The target is the TGS domain of the ribosome-binding ATPase YchF from Buchnera aphidicola subsp. Baizongia pistaciae.

Target sequence: NLITFFTAGKKEVHAWTTTNNLFIFQSVKCIHTDLSKGFIRAQVISYDDFIKYKGEKRSKELGKIRIEGKRYVICDGDIIHVLY

Starting minibinder sequence: MNVSNLSEEDRKRLVERILRRHARRAVAIYRRRAAKSPVSERELAEIKKKAIAAAYREFAEYGVSEDDRLYLAVLLHDKIHLLFEELDQ

Predicted structure:
Amino acid sequence: NLITFFTAGKKEVHAWTTTNNLFIFQSVKCIHTDLSKGFIRAQVISYDDFIKYKGEKRSKELGKIRIEGKRYVICDGDIIHVLY
Amino acid sequence: MNVSNLSEEDRKRLVERILRRHARRAVAIYRRRAAKSPVSERELAEIKKKAIAAAYREFAEYGVSEDDRLYLAVLLHDKIHLLFEELDQ
């Protein structure tokens, strides 16, 4: 009943485990509680698209990046970039 | 050493070797914990999390791009997940 999502920065990648069926603003508490409070939007790439197109750059070029609001429910394997 | 100085074949071999090493380490950790008690879903997730973080850093040391490192880290996570499922059977 747990799902995994991924975040990455210059120096690190993180796999985050969170409860299924939570809204994204709740799920990002596992990263940092301030992200939940100040959440506005996130960039999302599905796992399937990310693997199929072999990365974030190619996924963006092919229009597979979505912008989701605070009530989005994270899917297992999502690649997420929180926007401020 | 930087991957840009390697042939495409040598780069592929290096990447494959790094991925295999981190997957083997994750399996070894799993086996040691499983010998003591059943491994929870949360513990499995922590093993995978640590493995991909280590691989991501190692790829950076070889000059692998951020985009490629992210892709390889996600592939490694998936590979380890599948290996754990096989061992659970």

All structures and effects are computed rather than measured, with each effect reflecting how a structure prediction model rates the interface.

The first variant carries the binder substitutions Y56L+D67H. Y56, in helix 2, lies against target K11, E12 and V13 and hydrogen bonds to the G9 backbone. D67, in helix 3, hydrogen bonds to the backbone of target E56 and K57. The pair is predicted to be strongly deleterious relative to the starting design. The binder shifts, with L56 reaching only target V13 and H67 grazing target E56. Losing the backbone hydrogen bonds probably loosens the docking, although the two effects cannot be separated.

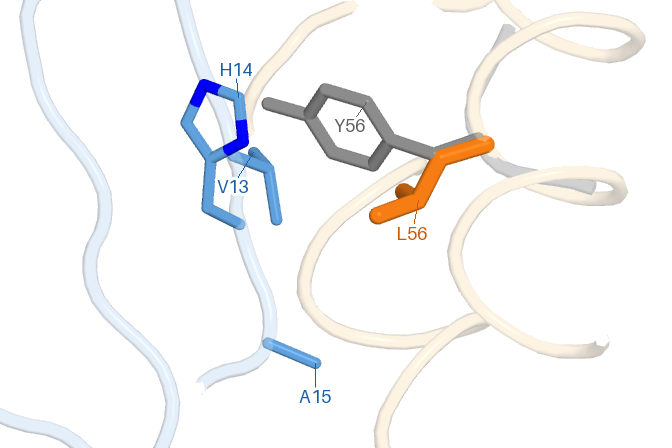
Y56L near target V13, H14 and A15 (blue), with the old side chain (gray) overlaid on the pose of the new one (orange). Only one of the repeated predictions is pictured each time, with dashes for its possible hydrogen bonds; only those that persist from model to model count as bonds in the text.

V74L enlarges a helix 3 residue that sits against target F6, Y47 and F50. The substitution is predicted to be neutral. Leucine keeps these aromatic partners and also reaches target I79, but the hydrogen bond from binder D78 to target Y47 disappears amid other small rearrangements. Gains and losses may cancel, and V74 is retained.

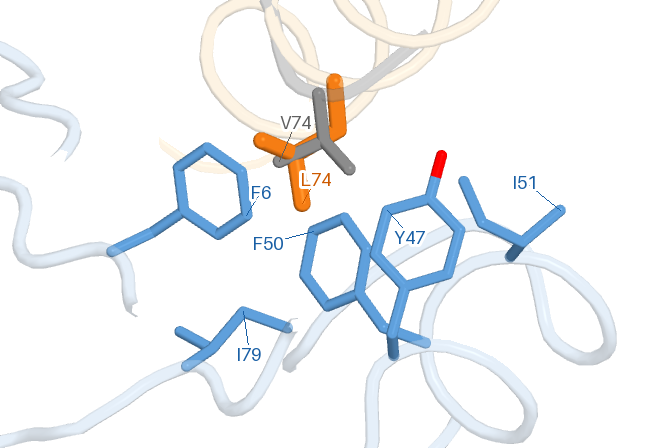
V74L among target F6, Y47, F50, I51 and I79.

In helix 2, I52V shortens a side chain that contacts target F6, V13 and A15. The predicted effect is neutral, so the starting design stands. Valine only brushes target V13 and A15, while binder K49 picks up target A15 and binder E66 bonds to the target K10 backbone, perhaps compensating.

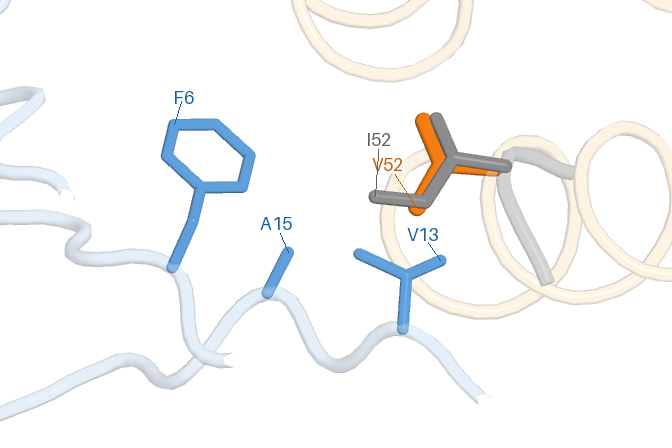
I52V beside target F6, V13 and A15.

Y56M+Y71F replaces the tyrosine at the target G9 to V13 segment and a helix 3 tyrosine resting on target F50, I51, K54 and G55. This variant is predicted to be strongly deleterious. F71 preserves most of the original packing, whereas M56 has no stable partner, and binder I52 withdraws from target F6 and V13. The contacts suggest that losing Y56 is the larger problem, though it is not tested alone.

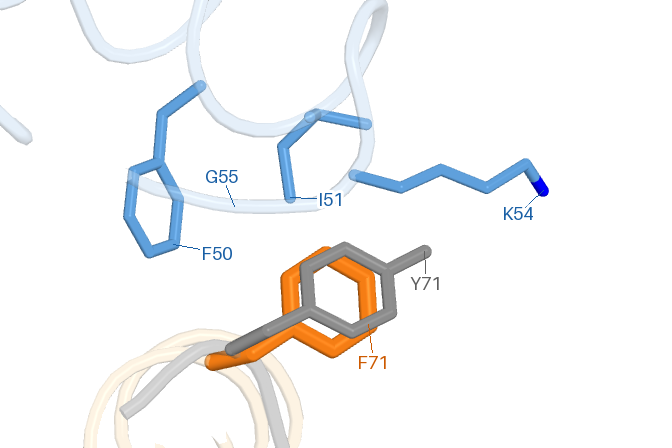
Y71F with target F50, I51, K54 and G55.

Y56K+Y71H exchanges the same tyrosines, which cover the regions around target V13 and F50 respectively, for more polar residues. A strongly deleterious effect is predicted. The model cannot place the binder reliably, so new contacts cannot be assigned. Lysine and histidine plausibly fail to replace the broad packing surfaces of the tyrosines.

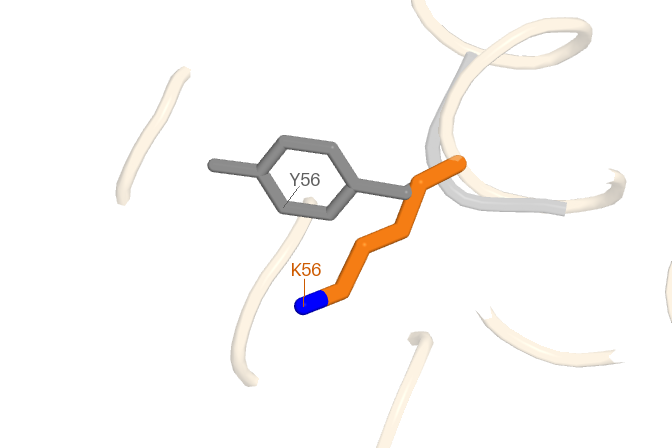
Y56K, with the previous binder superimposed on the new pose and no target residue near enough to draw.

I52T+A53L+H77S alters both contacting helices. I52 meets target F6, V13 and A15, A53 just reaches target V13, and H77 lies on target T4 and F6. The combination is predicted to be strongly deleterious, and no dependable binding arrangement emerges. Smaller polar residues around target F6 may remove useful packing, or the leucine may crowd its surroundings.

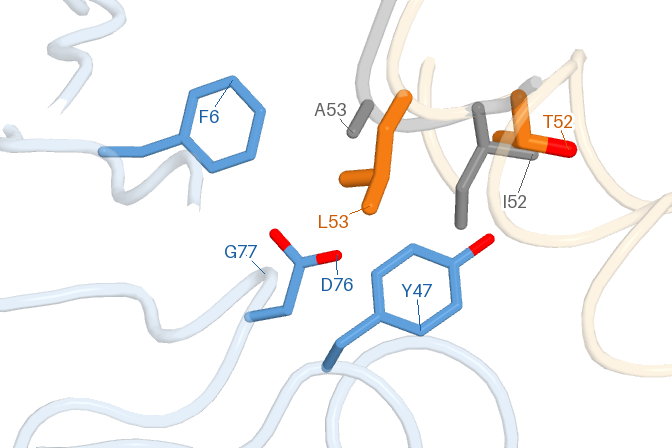
I52T and A53L, with the previous binder overlaid on the new pose, near target F6, Y47, D76 and G77.

R21K changes a helix 1 residue that has no persistent contact with the target. It is predicted to be beneficial, and this variant becomes the best design so far. The lysine keeps the positive charge and likewise stays off the target, so the contacts do not explain the gain.

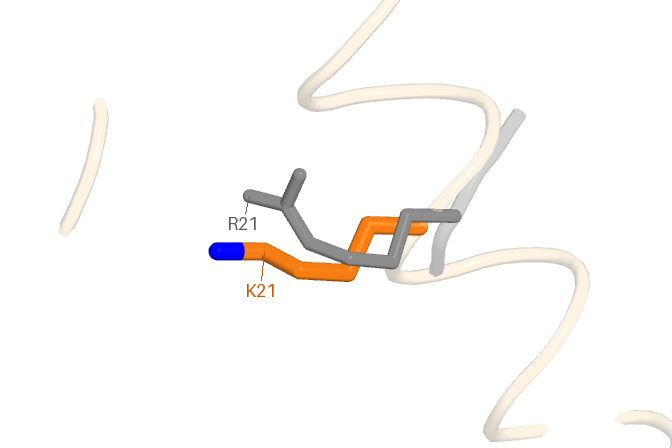
R21K, with no target residue within drawing distance.

On the R21K background, I52M+L70Y changes I52, here touching target F6 and V13, and L70 of helix 3, which touches target A8 and F50. Together they are predicted to be deleterious. M52 extends to target H14 and A15, while Y70 adds target F6, T7, V13 and I79 and hydrogen bonds to the F6 backbone. Contacts with target L2 and K10 are lost elsewhere, but the wider packing offers no clear reason for the decline.

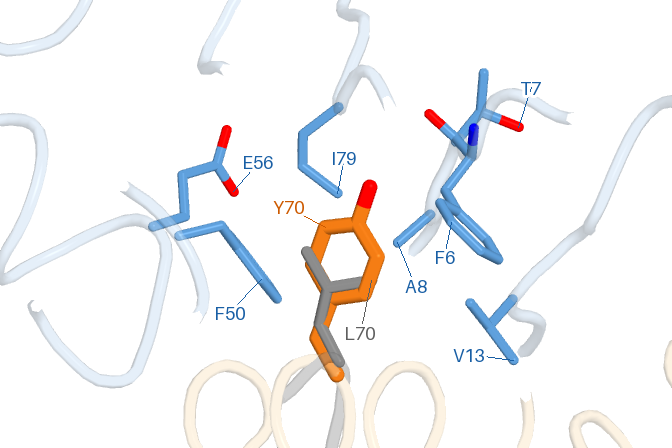
L70Y surrounded by target F6, T7, A8, V13, F50, E56 and I79.

E16Q+I52M+D78G combines the same substitution beside target F6 and V13 with changes at E16, a helix 1 residue off the interface, and D78, which hydrogen bonds to target Y47. The variant is predicted to be slightly beneficial, and all three substitutions are carried forward. M52 again spans target F6, V13, H14 and A15. G78 gives up the hydrogen bond, and binder L75 now meets target I51. Added nonpolar packing may outweigh the lost bond, but no single substitution can be credited.

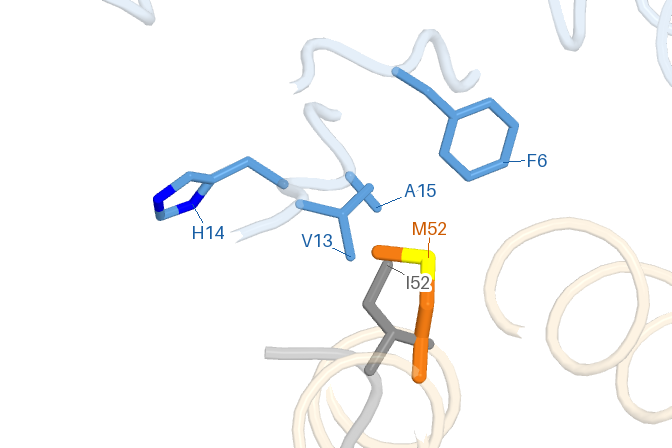
I52M against target F6, V13, H14 and A15.

In K49Y+M52V+L75M, the outgoing K49 touches target A15, M52 covers target F6 and V13 to A15, and L75 touches target I51. The set is predicted to be deleterious. Y49 gains a hydrogen bond to target H14 and M75 stays on target I51, but V52 retains only a glancing contact with target V13. Reduced coverage of the strand may contribute, although valine was tolerated in place of isoleucine earlier, so the other substitutions could matter as much.

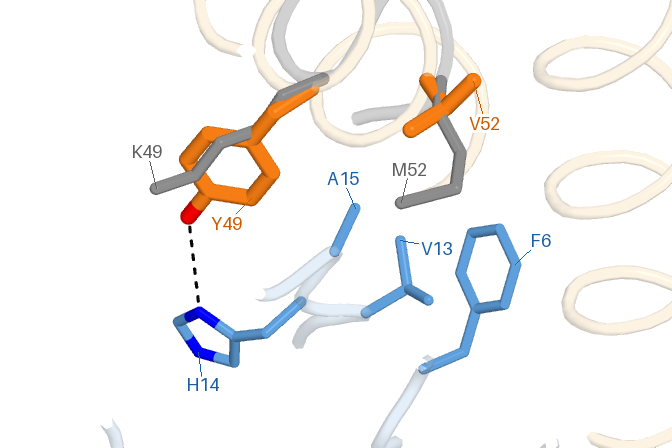
M52V and K49Y beside target F6, V13, H14 and A15.

K36R+R42L+G78D involves K36, which lacks a stable target contact, R42, which rests on target L2, and G78, at the edge of target Y47. The predicted effect is deleterious. R36 remains off the target, L42 keeps its partner, and D78 recovers the bond to target Y47. However, binder L70 loses target V13, L75 loses target I51, and M52 loses target H14, suggesting that the restored bond does not make up for the packing.

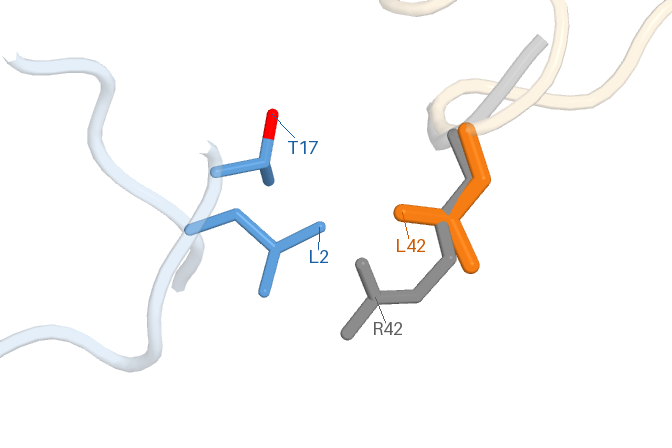
R42L near target L2 and T17.

E66D+L75M makes conservative changes in helix 3, where E66 contacts target K10 and L75 contacts target I51. This pair is predicted to be strongly deleterious, leaving the placement of the binder uncertain. M75 was compatible with a defined pose earlier, which casts suspicion on aspartate, a shorter residue and a poorer helix former than glutamate. That reading remains tentative.

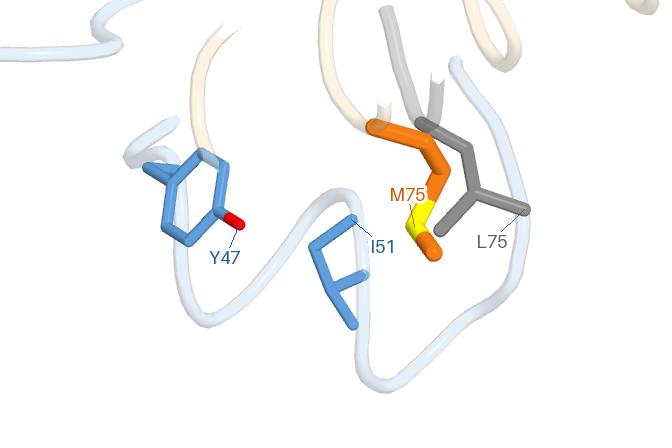
L75M with target Y47 and I51.

R42M+K49H+F84L replaces R42 on target L2, K49 on target A15, and F84, a helix 3 residue with no lasting target contact. It is predicted to be neutral and is not kept. M42 moves to target T17, and H49 lies against target H14 while bonding to the A15 backbone. This edge of the interface seems to accept different contacts without a net gain.

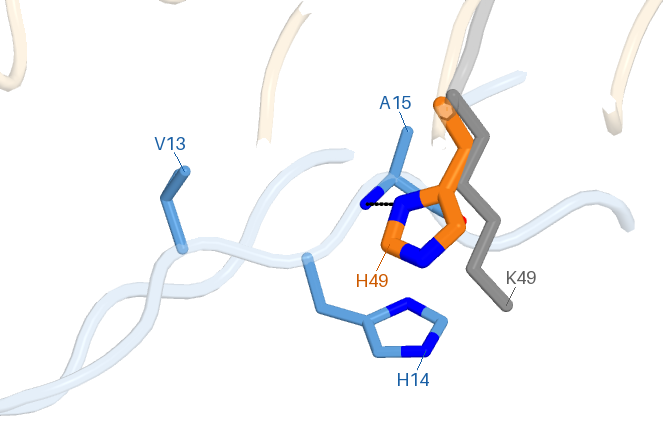
K49H alongside target V13, H14 and A15.

L70W+Y71R+H77W remodels the contact face of helix 3. L70 touches target A8, V13 and F50, Y71 covers target F50, I51, K54 and G55, and H77 meets target T4 and F6. The variant is predicted to be deleterious. Both tryptophans reach more of the target, but R71 loses target I51, and binder M52 separates from target V13, H14 and A15. The bulky rings may gain their contacts at the expense of helix 2.

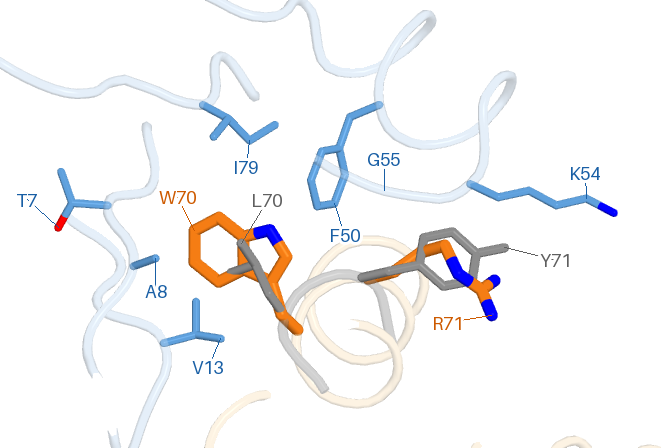
L70W and Y71R with target T7, A8, V13, F50, K54, G55 and I79.

K49A+L70Y trims the lysine on target A15 and enlarges the leucine between target A8, V13 and F50. The pair is predicted to be beneficial and joins the best design so far. A49 makes little contact, while Y70 keeps the leucine's partners and adds target T7 and I79, with no losses elsewhere. The ring probably fills this largely nonpolar site more completely. Because M52 and Y70 together were unfavorable earlier, the benefit appears to involve A49 or the inherited Q16 and G78.

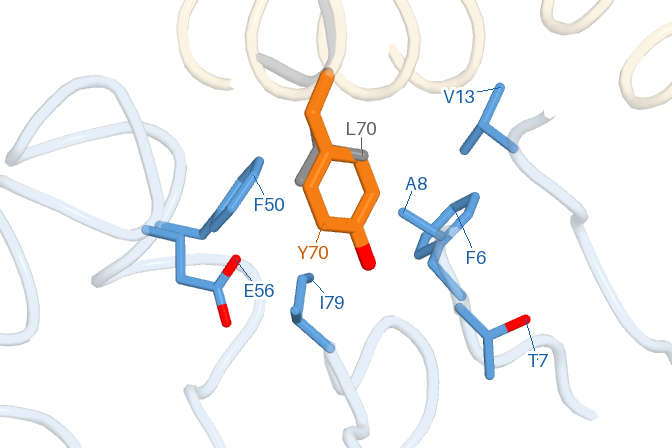
L70Y amid target F6, T7, A8, V13, F50, E56 and I79.

V15L lengthens a helix 1 side chain that does not engage the target. The substitution is predicted to be neutral and is not adopted. L15 also lies away from the interface, and the accompanying loss of contact between binder E41 and target L2 appears to matter little.

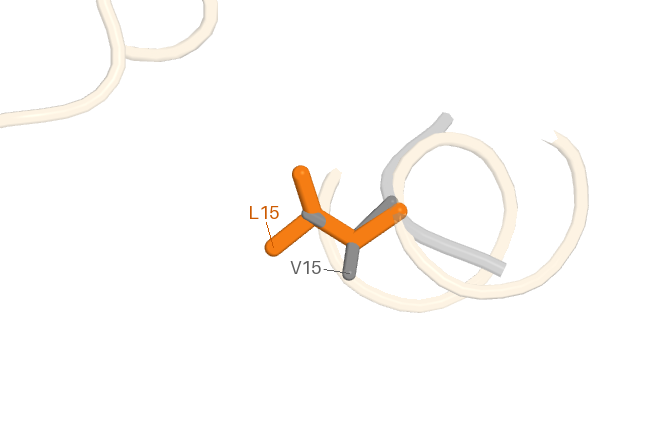
V15L, with no target residue close enough to appear.

H77M+G78F changes the histidine on target T4 and F6 and the adjacent glycine that skims target Y47. A strongly deleterious effect is predicted, with no trustworthy docked structure. Phenylalanine may be too large for the space beside target Y47, and removing the histidine ring may also weaken packing.

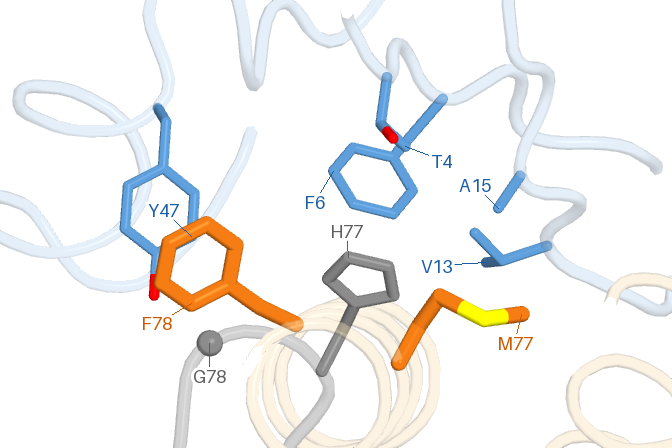
H77M and G78F near target T4, F6, V13, A15 and Y47.

K12Q+L44K+Y70W alters noncontacting residues in helices 1 and 2, along with the tyrosine against target T7, A8, V13, F50 and I79. The variant is predicted to be slightly deleterious. Q12 and K44 stay clear of the target, while W70 loses target T7 and gains target E56 and H81. The larger ring may fit less well, although the other substitutions could contribute indirectly.

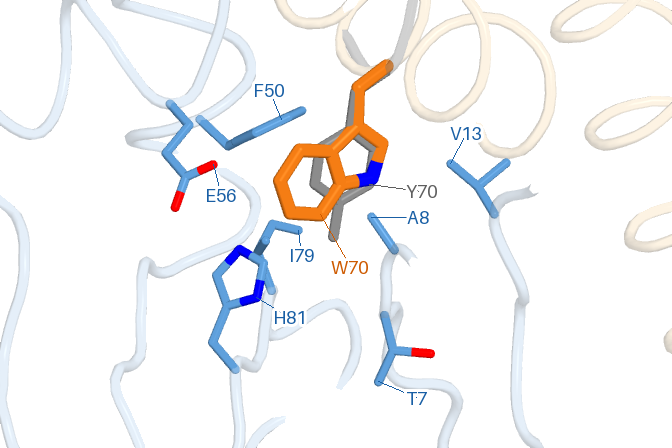
Y70W with target T7, A8, V13, F50, E56, I79 and H81.

The best design overall carries E16Q+R21K+K49A+I52M+L70Y+D78G. It is predicted to be far better than the starting design, and its interface is modelled with confidence.

Final sequence: MNVSNLSEEDRKRLVQRILRKHARRAVAIYRRRAAKSPVSERELAEIKAKAMAAAYREFAEYGVSEDDRYYLAVLLHGKIHLLFEELDQ

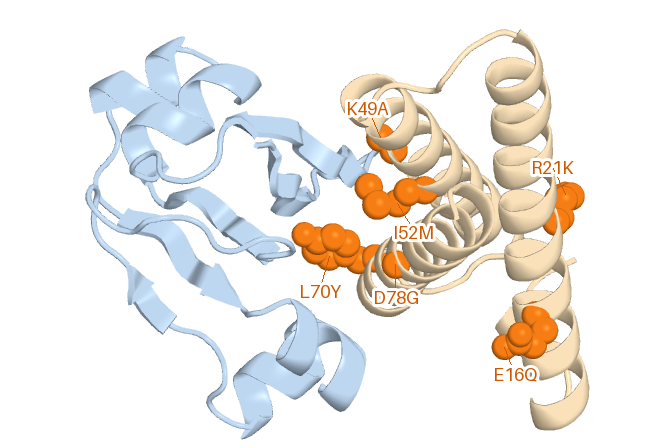
The final complex, with the target in pale blue, the binder in pale orange and the substituted side chains as orange spheres.

The predictions favor a binder that lays nonpolar and aromatic side chains across the target strands at F6, A8, V13 and I79 and the target helix at Y47, F50 and I51. On binder helix 2, methionine at 52 spans the strand surface, and Y56 supplies a ring against target E12 and V13. On helix 3, the favored arrangement has tyrosines at 70 and 71, valine or leucine at 74, leucine at 75 and histidine at 77, with D67 hydrogen bonding to the backbone of target E56 and K57. The M52 and Y70 combination is favored in a design that also has small residues at 49 and 78. Lysine at 21 helps for reasons the interface does not reveal.

The predictions disfavor variants that replace binder Y56, D67, Y71 or H77, shorten E66, or place tryptophan at 70 or phenylalanine at 78, although each of these changes was tested only alongside others. Additional contacts alone are a poor guide, and larger side chains appear most useful when the rest of the interface stays in place.